# Mutating a minibinder against a Spirosoma peptidase-domain protein

The surface covered by this binder was a patch of strands rich in aromatic and aliphatic side chains, bordered by loops bearing several acidic residues. It belongs to the target, a Peptidase S24/S26A/S26B/S26C domain-containing protein from Spirosoma. Nothing here was measured: every structure and every effect on binding was predicted.

Target sequence: MVVEDDILITDEIFLLKPRQLDPKKIGYQNTTGFASPANTHFKRAIDLNDICVINKDATYFFKMTTEAMKGLEIRKGDRLIVDSEHEVVDDAIIISWVQGGYRVRQVKFCDHYLILYPANPEYTAIHVYEGDQFHFFGVVTYVIKGVLP

Starting binder, 68 residues in three helices: MELSLREKRRLFARDQVEVMEEVAPIGDEEEANRRFNELANEKMKKRYGGFTFSDLVELYRESRRRAQ

Co-folded model of the target and the binder:
């Protein structure tokens, strides 16, 4: 049985890279001239990227496809903002490739192994030792929830 | 010389995205997922072995040293 992945690869994955702030080179041509005259009046206009993207060269979006982390209010269908250069500490929510697929888990660093643990009693923790097939991708920094049906 | 942890993080993340883009035209989700894992493994084996357990532990220890 293929191991259940927490992330579907077929969702569009977007590396947030600010190229040039040339409006014609960005797919959003509709914000260039209009935003420019209103910059002094846009104190309430917040670009979500300004809040969520700290490391523009290293920030990715993923879609959660399981309930493995529902105890932390990360549900199937939620979007995850992931920073592949963020500092890693105990209890951080990370994305890693383990047991044949991508998983979203909290990490615990132990003396000779890692524990990747879920926030759902229907899922079991994964113990990772040196030499195991494991590849770290990044830290989940924000969860974006759609509240519309 | 040997890649730094920072360089490995960037290269690994970039390689994953490149493979994601390569499999994006595949409409069947299960096939796309399987092909992604296959290609990602091949790419990692060719370049540097991925961002492994030892790499992550070292990154964590560096973070602790800076906090001290």
């Amino acid at each position: 049985m293929v191991v259940e992945d927490d992330i579907l690869i077929t969702d569009e994955i977007f590396l947030l890279k600010p190229r040039q702030l040339d409006p014609k080179k960005i797919g959003y041509q509709n914000t260039t001239g209009f935003a420019s005259p209103a910059n002094t009046h846009f104190k309430r206009a917040i670009d979500l990227n300004d809040i969520c993207v700290i490391n523009k060269d290293a920030t990715y979006f993923f879609k959660m496809t399981t309930e493995a982390m529902k105890g932390l209010e990360i549900r199937k269908g939620d979007r995850l903002i992931v920073d592949s250069e963020h500092e890693v500490v105990d209890d951080a929510i990370i994305i890693s490739w383990v047991q044949g697929g991508y998983r979203v888990r909290q990490v615990k660093f132990c003396d000779h192994y890692l524990i990747l643990y879920p926030a759902n009693p229907e899922y079991t923790a994964i113990h990772v030792y040196e030499g195991d097939q494991f590849h770290f991708f990044g830290v989940v920094t924000y969860v974006i929830k759609g509240v519309l049906p | 010389m040997e890649l730094s942890l920072r360089e490995k993080r960037r290269l690994f993340a970039r390689d994953q995205v490149e493979v994601m883009e390569e499999v994006a035209p595949i409409g069947d989700e299960e096939e796309a997922n399987r092909r992604f894992n296959e290609l990602a493994n091949e790419k990692m084996k060719k370049r540097y072995g991925g961002f492994t357990f030892s790499d992550l532990v070292e990154l964590y220890r560096e973070s602790r040293r800076r906090a001290q």

Each mutant was made from, and compared with, the best design up to that point, called the parent. Target residues are labelled as such, and all others belong to the binder.

## Glutamine in place of Met20

Glutamine in place of Met20, in helix 1, was predicted to underperform the parent. Methionine had rested against target Ile13 and Phe62, whereas the mutant could not be placed reliably. A polar amide probably suited those greasy neighbours poorly.

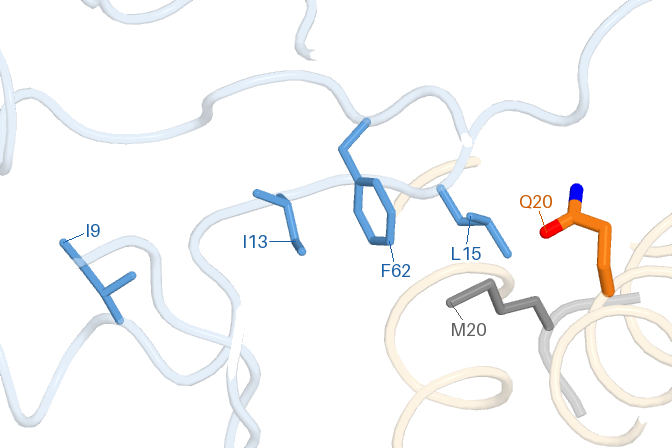
Glutamine (orange) in place of Met20 (gray), with target Ile13 and Phe62 among the blue residues. Each close-up shows one of several predicted models, with close polar atoms joined by dashes; the description keeps to bonds found in a majority of the models.

## Leucine in place of Met20

For leucine in place of Met20, the computed call was little difference, so the parent stayed. Leucine held no consistent contact, but Asn33 reached target Ile9 and Arg66 formed a salt bridge with target Glu87. Those gains may have offset the lost methionine packing.

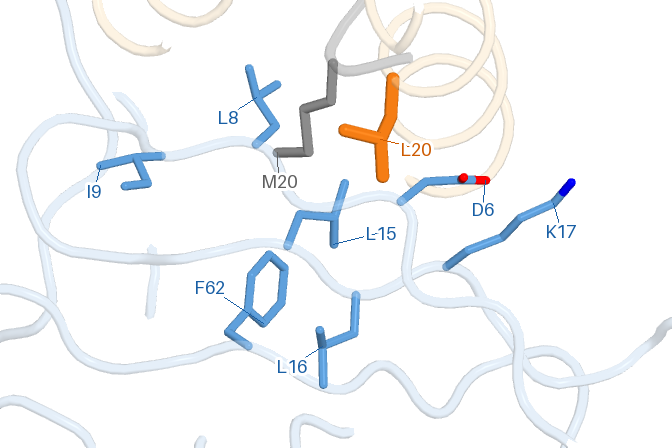
Leucine in place of Met20, with target Ile9, Leu15 and Phe62.

## Alanine in place of Ser63

With alanine in place of Ser63, in helix 3, the binder was expected to bind far more tightly, and this became the parent. Serine had only grazed target Glu87, Val88 and Val89. Alanine settled against target Glu87, and the Phe51 backbone gained a hydrogen bond to target His135. Alanine favors helices and has no hydroxyl to desolvate, which may explain the gain better than these modest contact changes do.

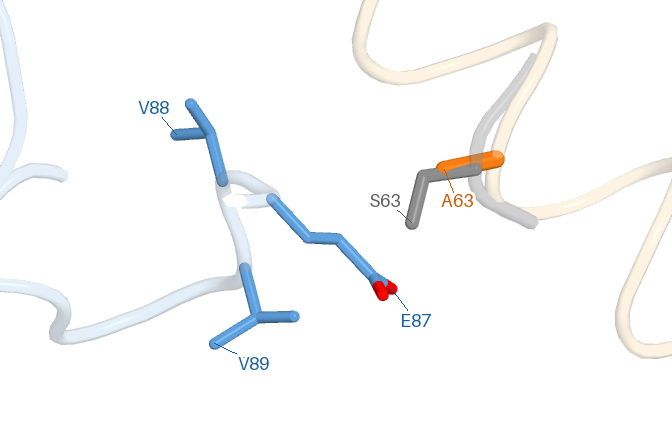
Alanine in place of Ser63, with target Glu87, Val88 and Val89.

## Aspartate in place of Thr52

Aspartate in place of Thr52, in the loop before helix 3, appeared detrimental to modelled binding. Threonine had lightly touched target Phe134 and His135. Aspartate brought a negative charge near target Glu130, and neighbouring Phe51 lost its backbone hydrogen bond with target Phe136. Repulsion plausibly displaced the loop.

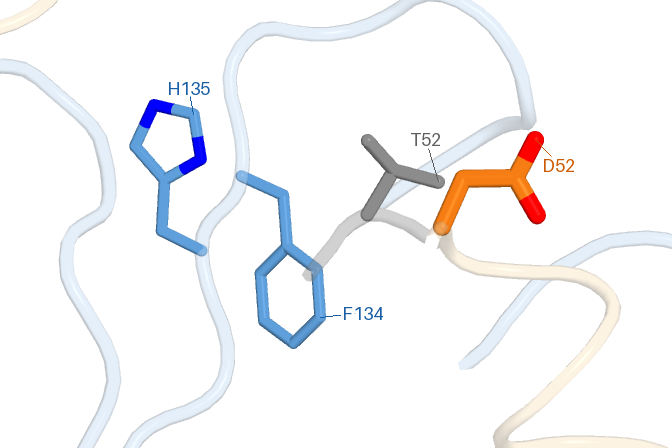
Aspartate in place of Thr52, with target Phe134 and His135.

## Aspartate in place of Asn37

Introducing aspartate in place of Asn37, in helix 2, gave looser predicted binding. Locally, a glancing contact with target Trp97 firmed up and a hydrogen bond to target Gln133 formed. However, hydrogen bonds from Arg9 to target Glu85 and from Phe51 to target His135 disappeared, so losses elsewhere may have outweighed the gains.

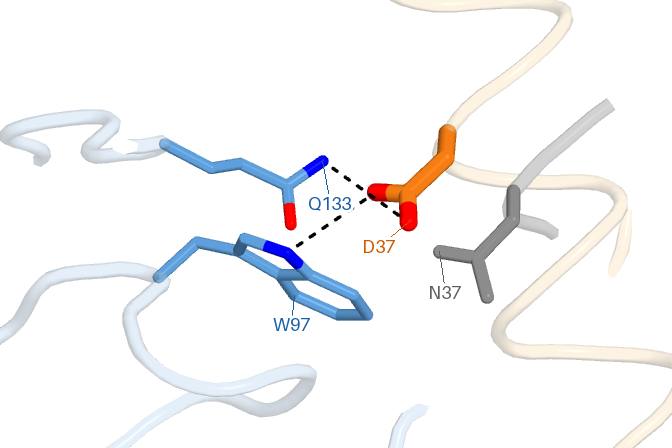
Aspartate in place of Asn37, with target Trp97 and Gln133.

## Leucine in place of Phe36 and arginine in place of Phe51

Leucine in place of Phe36, together with arginine in place of Phe51, greatly weakened computed binding. Phe36 in helix 2 had leaned on target Ile9 and Tyr102, while Phe51 in the loop had packed against target Phe136 and paired with its backbone. No dependable pose emerged. Lost aromatic packing was a likely cause, though the two mutations could not be separated.

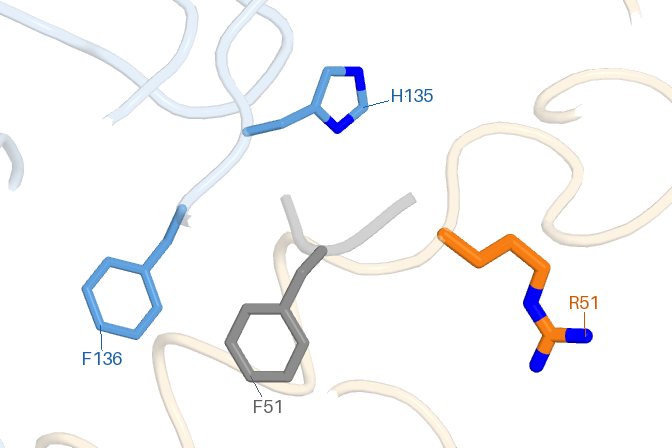
Arginine in place of Phe51, overlaid on the parent's pose, with target His135 and Phe136.

## Methionine in place of Glu21

Methionine in place of Glu21, in helix 1, fell short of the parent in the prediction. It packed against target Leu15, which glutamate had hardly reached. That looked like a sensible hydrophobic pairing, so the contacts did not explain the result.

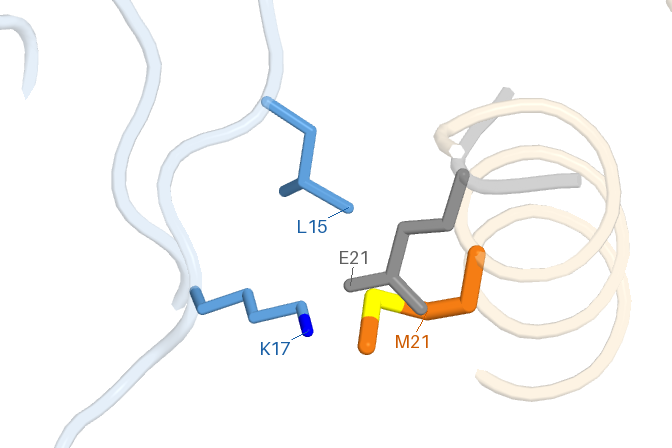
Methionine in place of Glu21, with target Leu15 and Lys17.

## Aspartate in place of Asn33

For aspartate in place of Asn33, in helix 2, the computed verdict was far worse. Asparagine had skimmed target Ile9 and Gly100, and the mutant had no trustworthy pose. A charge beside the isoleucine may have been costly in this parent, but that was only an inference.

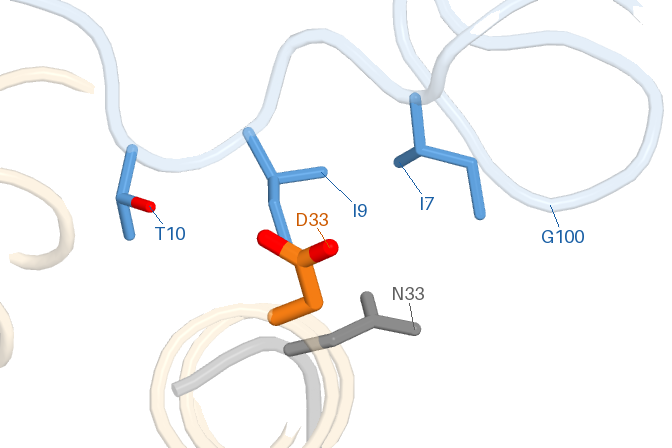
Aspartate in place of Asn33, overlaid on the parent's pose, with target Ile9 and Gly100.

## Histidine in place of Arg10

With histidine in place of Arg10, in helix 1, the binder was expected to bind far less tightly. Arginine's salt bridge with target Glu85 gave way to faint contact with target Asp57 and Glu85. Histidine, shorter and mostly neutral, presumably could not satisfy this acidic edge.

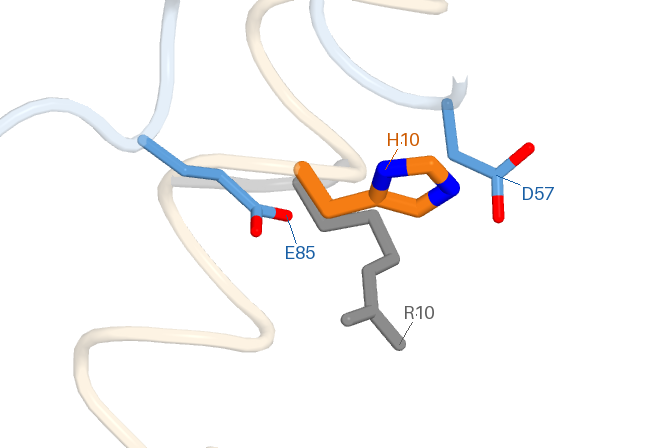
Histidine in place of Arg10, with target Asp57 and Glu85.

## Glutamate in place of Arg9 and serine in place of Asn37

Glutamate in place of Arg9, plus serine in place of Asn37, appeared severely detrimental to modelled binding. From helix 1, Arg9 had hydrogen-bonded to the backbone of target Ser84, Glu85 and His86. Glutamate lost those bonds and put its like charge beside target Glu85. Serine exchanged a light touch on target Trp97 for a hydrogen bond to target Asp5. Repulsion was a reasonable suspect, but neither mutation was tested alone.

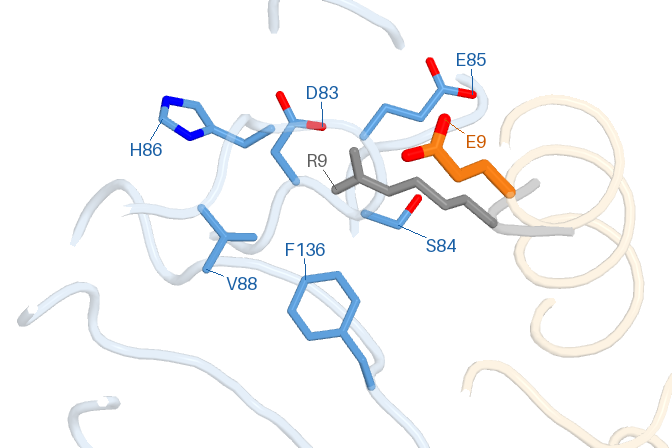
Glutamate in place of Arg9, with target Ser84, Glu85 and His86.

## Leucine in place of Met20, on the Ala63 parent

Introducing leucine in place of Met20 on this parent gave looser predicted binding. Here methionine had nestled among target Ile9, Ile13, Phe62 and Tyr102, and leucine retained only the first of these. The mutation had been neutral earlier, perhaps because methionine then had less packing to lose.

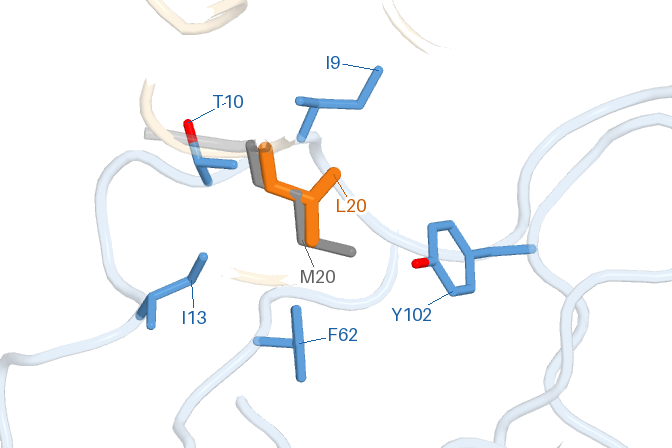
Leucine in place of Met20, with target Ile9, Ile13, Phe62 and Tyr102.

## Histidine in place of Asn33

Histidine in place of Asn33 left computed binding essentially unchanged and was not kept. Where asparagine had made only marginal contact, histidine met target Thr10 and hydrogen-bonded to the backbone of target Gly100. A new hydrogen bond often just replaces one to water, as may have happened here.

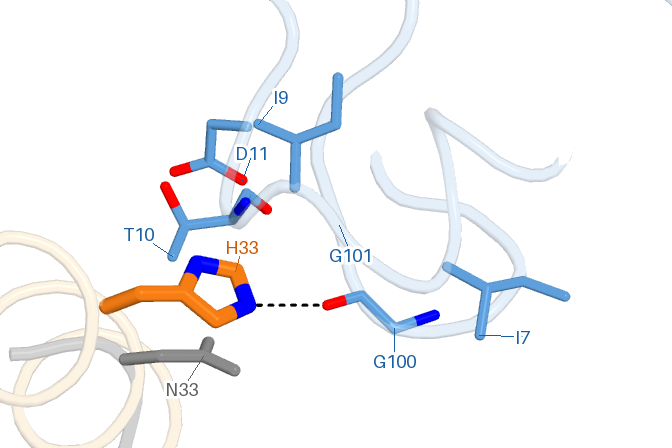
Histidine in place of Asn33, with target Thr10 and Gly100.

## Alanine in place of Arg9 and phenylalanine in place of Leu56

Alanine in place of Arg9, with phenylalanine in place of Leu56, was predicted to outperform the parent, and both were carried forward. In helix 3, Leu56 had sat against target Val88, Phe109, Phe134 and Phe136. The larger ring kept these and also reached target Ile94 and Leu114. Alanine gave up arginine's hydrogen bonds but packed against target Phe136. Fuller occupation of the hydrophobic pocket may have helped, although the credit belonged to the pair.

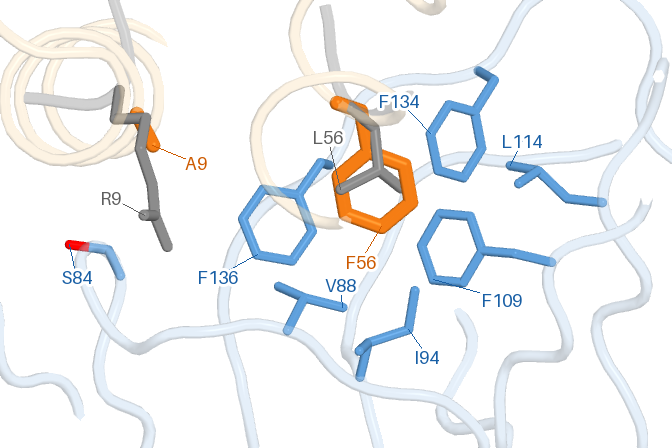
Alanine in place of Arg9 and phenylalanine in place of Leu56, with target Ile94, Phe109, Leu114 and Phe136.

## Tyrosine in place of Val57

For tyrosine in place of Val57, in helix 3, the computed call was about even, and the parent stayed. Tyrosine firmed up valine's slight contacts with target Phe109 and Leu114 and hydrogen-bonded to the backbone of target Cys110. Meanwhile Ser54 lost its hydrogen bond to target Glu130, possibly cancelling the benefit.

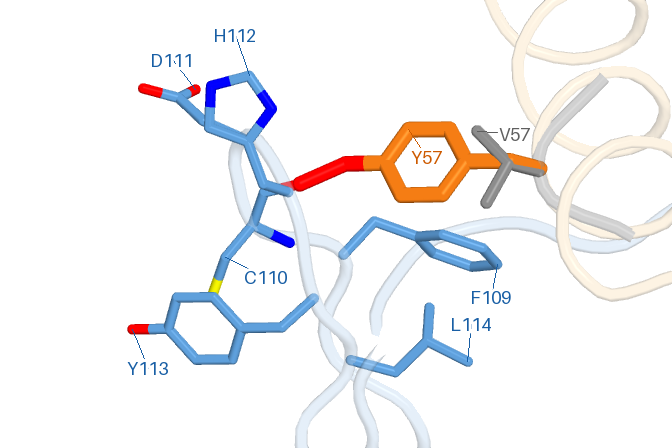
Tyrosine in place of Val57, with target Phe109, Cys110 and Leu114.

## Valine in place of Leu59

With valine in place of Leu59, in helix 3, the binder was expected to hold the target far more weakly. Both side chains contacted target Val88, but Ala9 and Phe51 lost their packing against target Phe136. Valine is shorter, beta-branched and less comfortable in helices, so it may have disturbed how the binder sat.

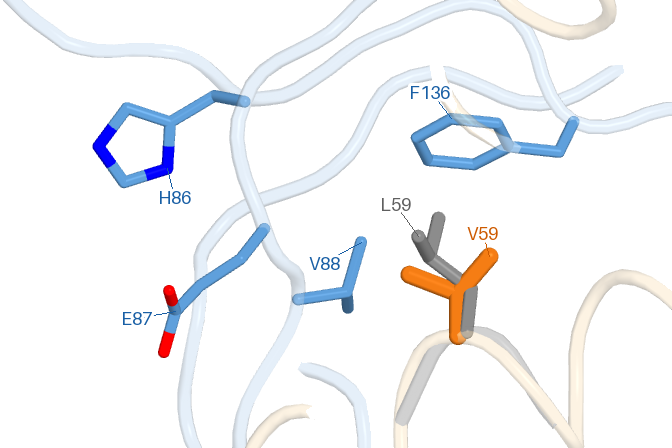
Valine in place of Leu59, with target Val88 and Phe136.

## Aspartate in place of Asn33, on the parent with Ala9 and Phe56

Aspartate in place of Asn33 appeared beneficial to modelled binding this time, and it was kept. In this parent, asparagine had brushed target Trp97 and Gly100, rather than target Ile9. Aspartate hydrogen-bonded to that tryptophan and packed against the glycine, while Asn37 gained a hydrogen bond to target His135. Having the indole NH within reach may explain why a previously damaging mutation now helped.

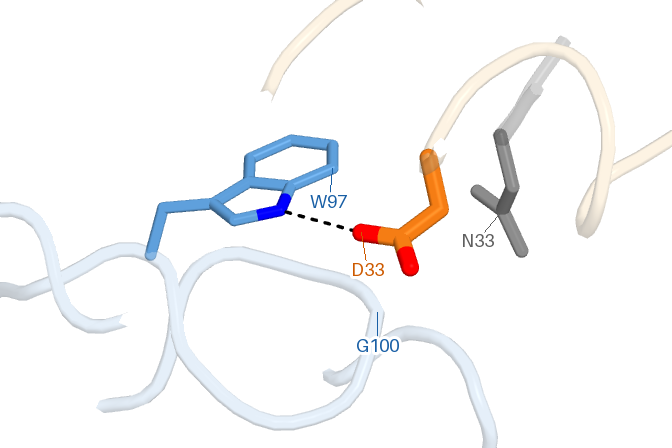
Aspartate in place of Asn33, with target Trp97 and Gly100.

## Lysine in place of Phe51

Introducing lysine in place of Phe51 gave much looser predicted binding. The ring had lain against target Phe136, and the mutant could not be docked with confidence. This echoed the double mutant carrying arginine here, suggesting that a flexible cation was a poor substitute for the aromatic contact.

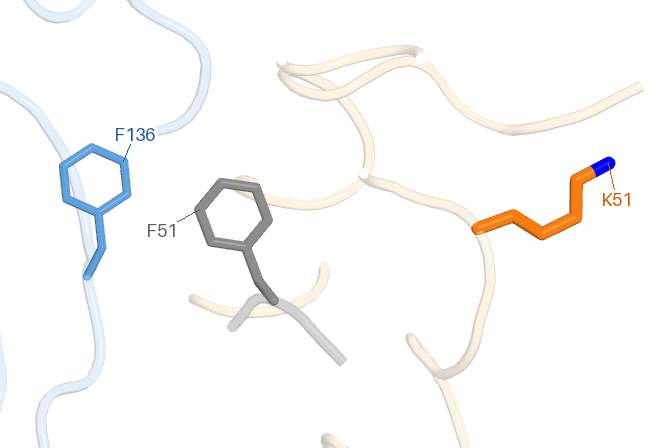
Lysine in place of Phe51, overlaid on the parent's pose, with target Phe136.

## Leucine in place of Ala13

Leucine in place of Ala13, in helix 1, sharply weakened computed binding relative to the parent. Alanine's methyl had fitted against target Phe137, and the mutant's placement was uncertain. There was probably no room for a bigger side chain, even a hydrophobic one.

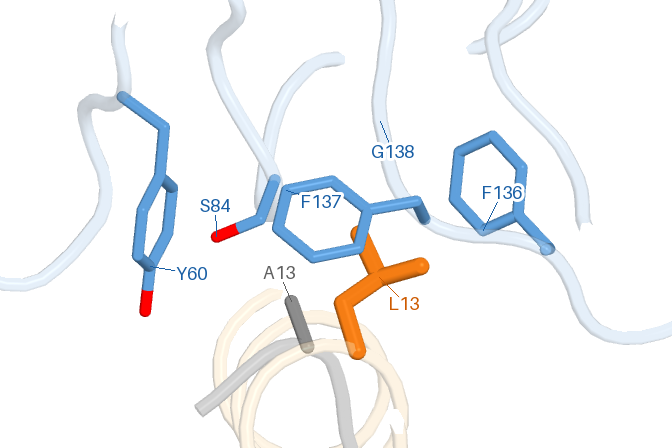
Leucine in place of Ala13, overlaid on the parent's pose, with target Tyr60 and Phe137.

## The resulting design and what the target wants

The best design carried alanine in place of Arg9, aspartate in place of Asn33, phenylalanine in place of Leu56 and alanine in place of Ser63. It was predicted to be far better than the start, with a confidently modelled interface.

Final sequence: MELSLREKARLFARDQVEVMEEVAPIGDEEEADRRFNELANEKMKKRYGGFTFSDFVELYREARRRAQ

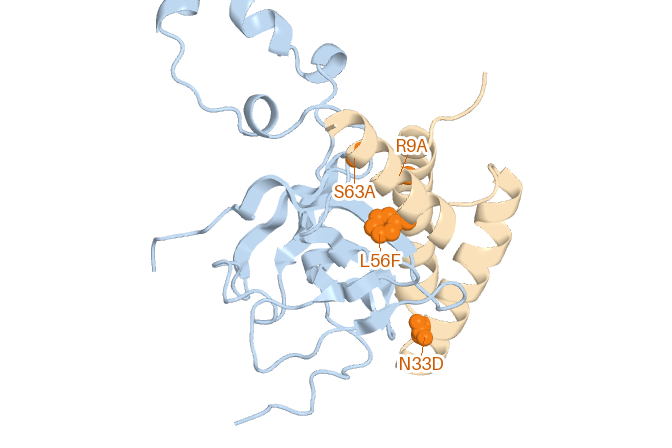
The final complex, with the target pale blue, the binder pale orange and the mutated side chains as orange spheres.

The predictions favored a hydrophobic centre with closely matched side-chain sizes. That meant aromatic Phe51 against target Phe136, Phe56 (tested only alongside Ala9) in the adjoining pocket, and leucine at position 59. Positions 13 and 63 suited small alanines, and position 20 a flexible methionine. Phe53 and Tyr60 also packed broadly against the target, though neither was varied.

Around that centre, the predictions favored polar groups with specific partners: positive Arg10 for target Glu85, and Asp33 when target Trp97 was within reach. They argued against acids near target Glu85 or Glu130, aspartate at position 37, a cation at 51, bulk at 13 and valine at 59. Extra contacts alone did not ensure better predicted binding, and the preferences at positions 20 and 33 depended on the parent, so each side chain had to suit the interface as it then stood.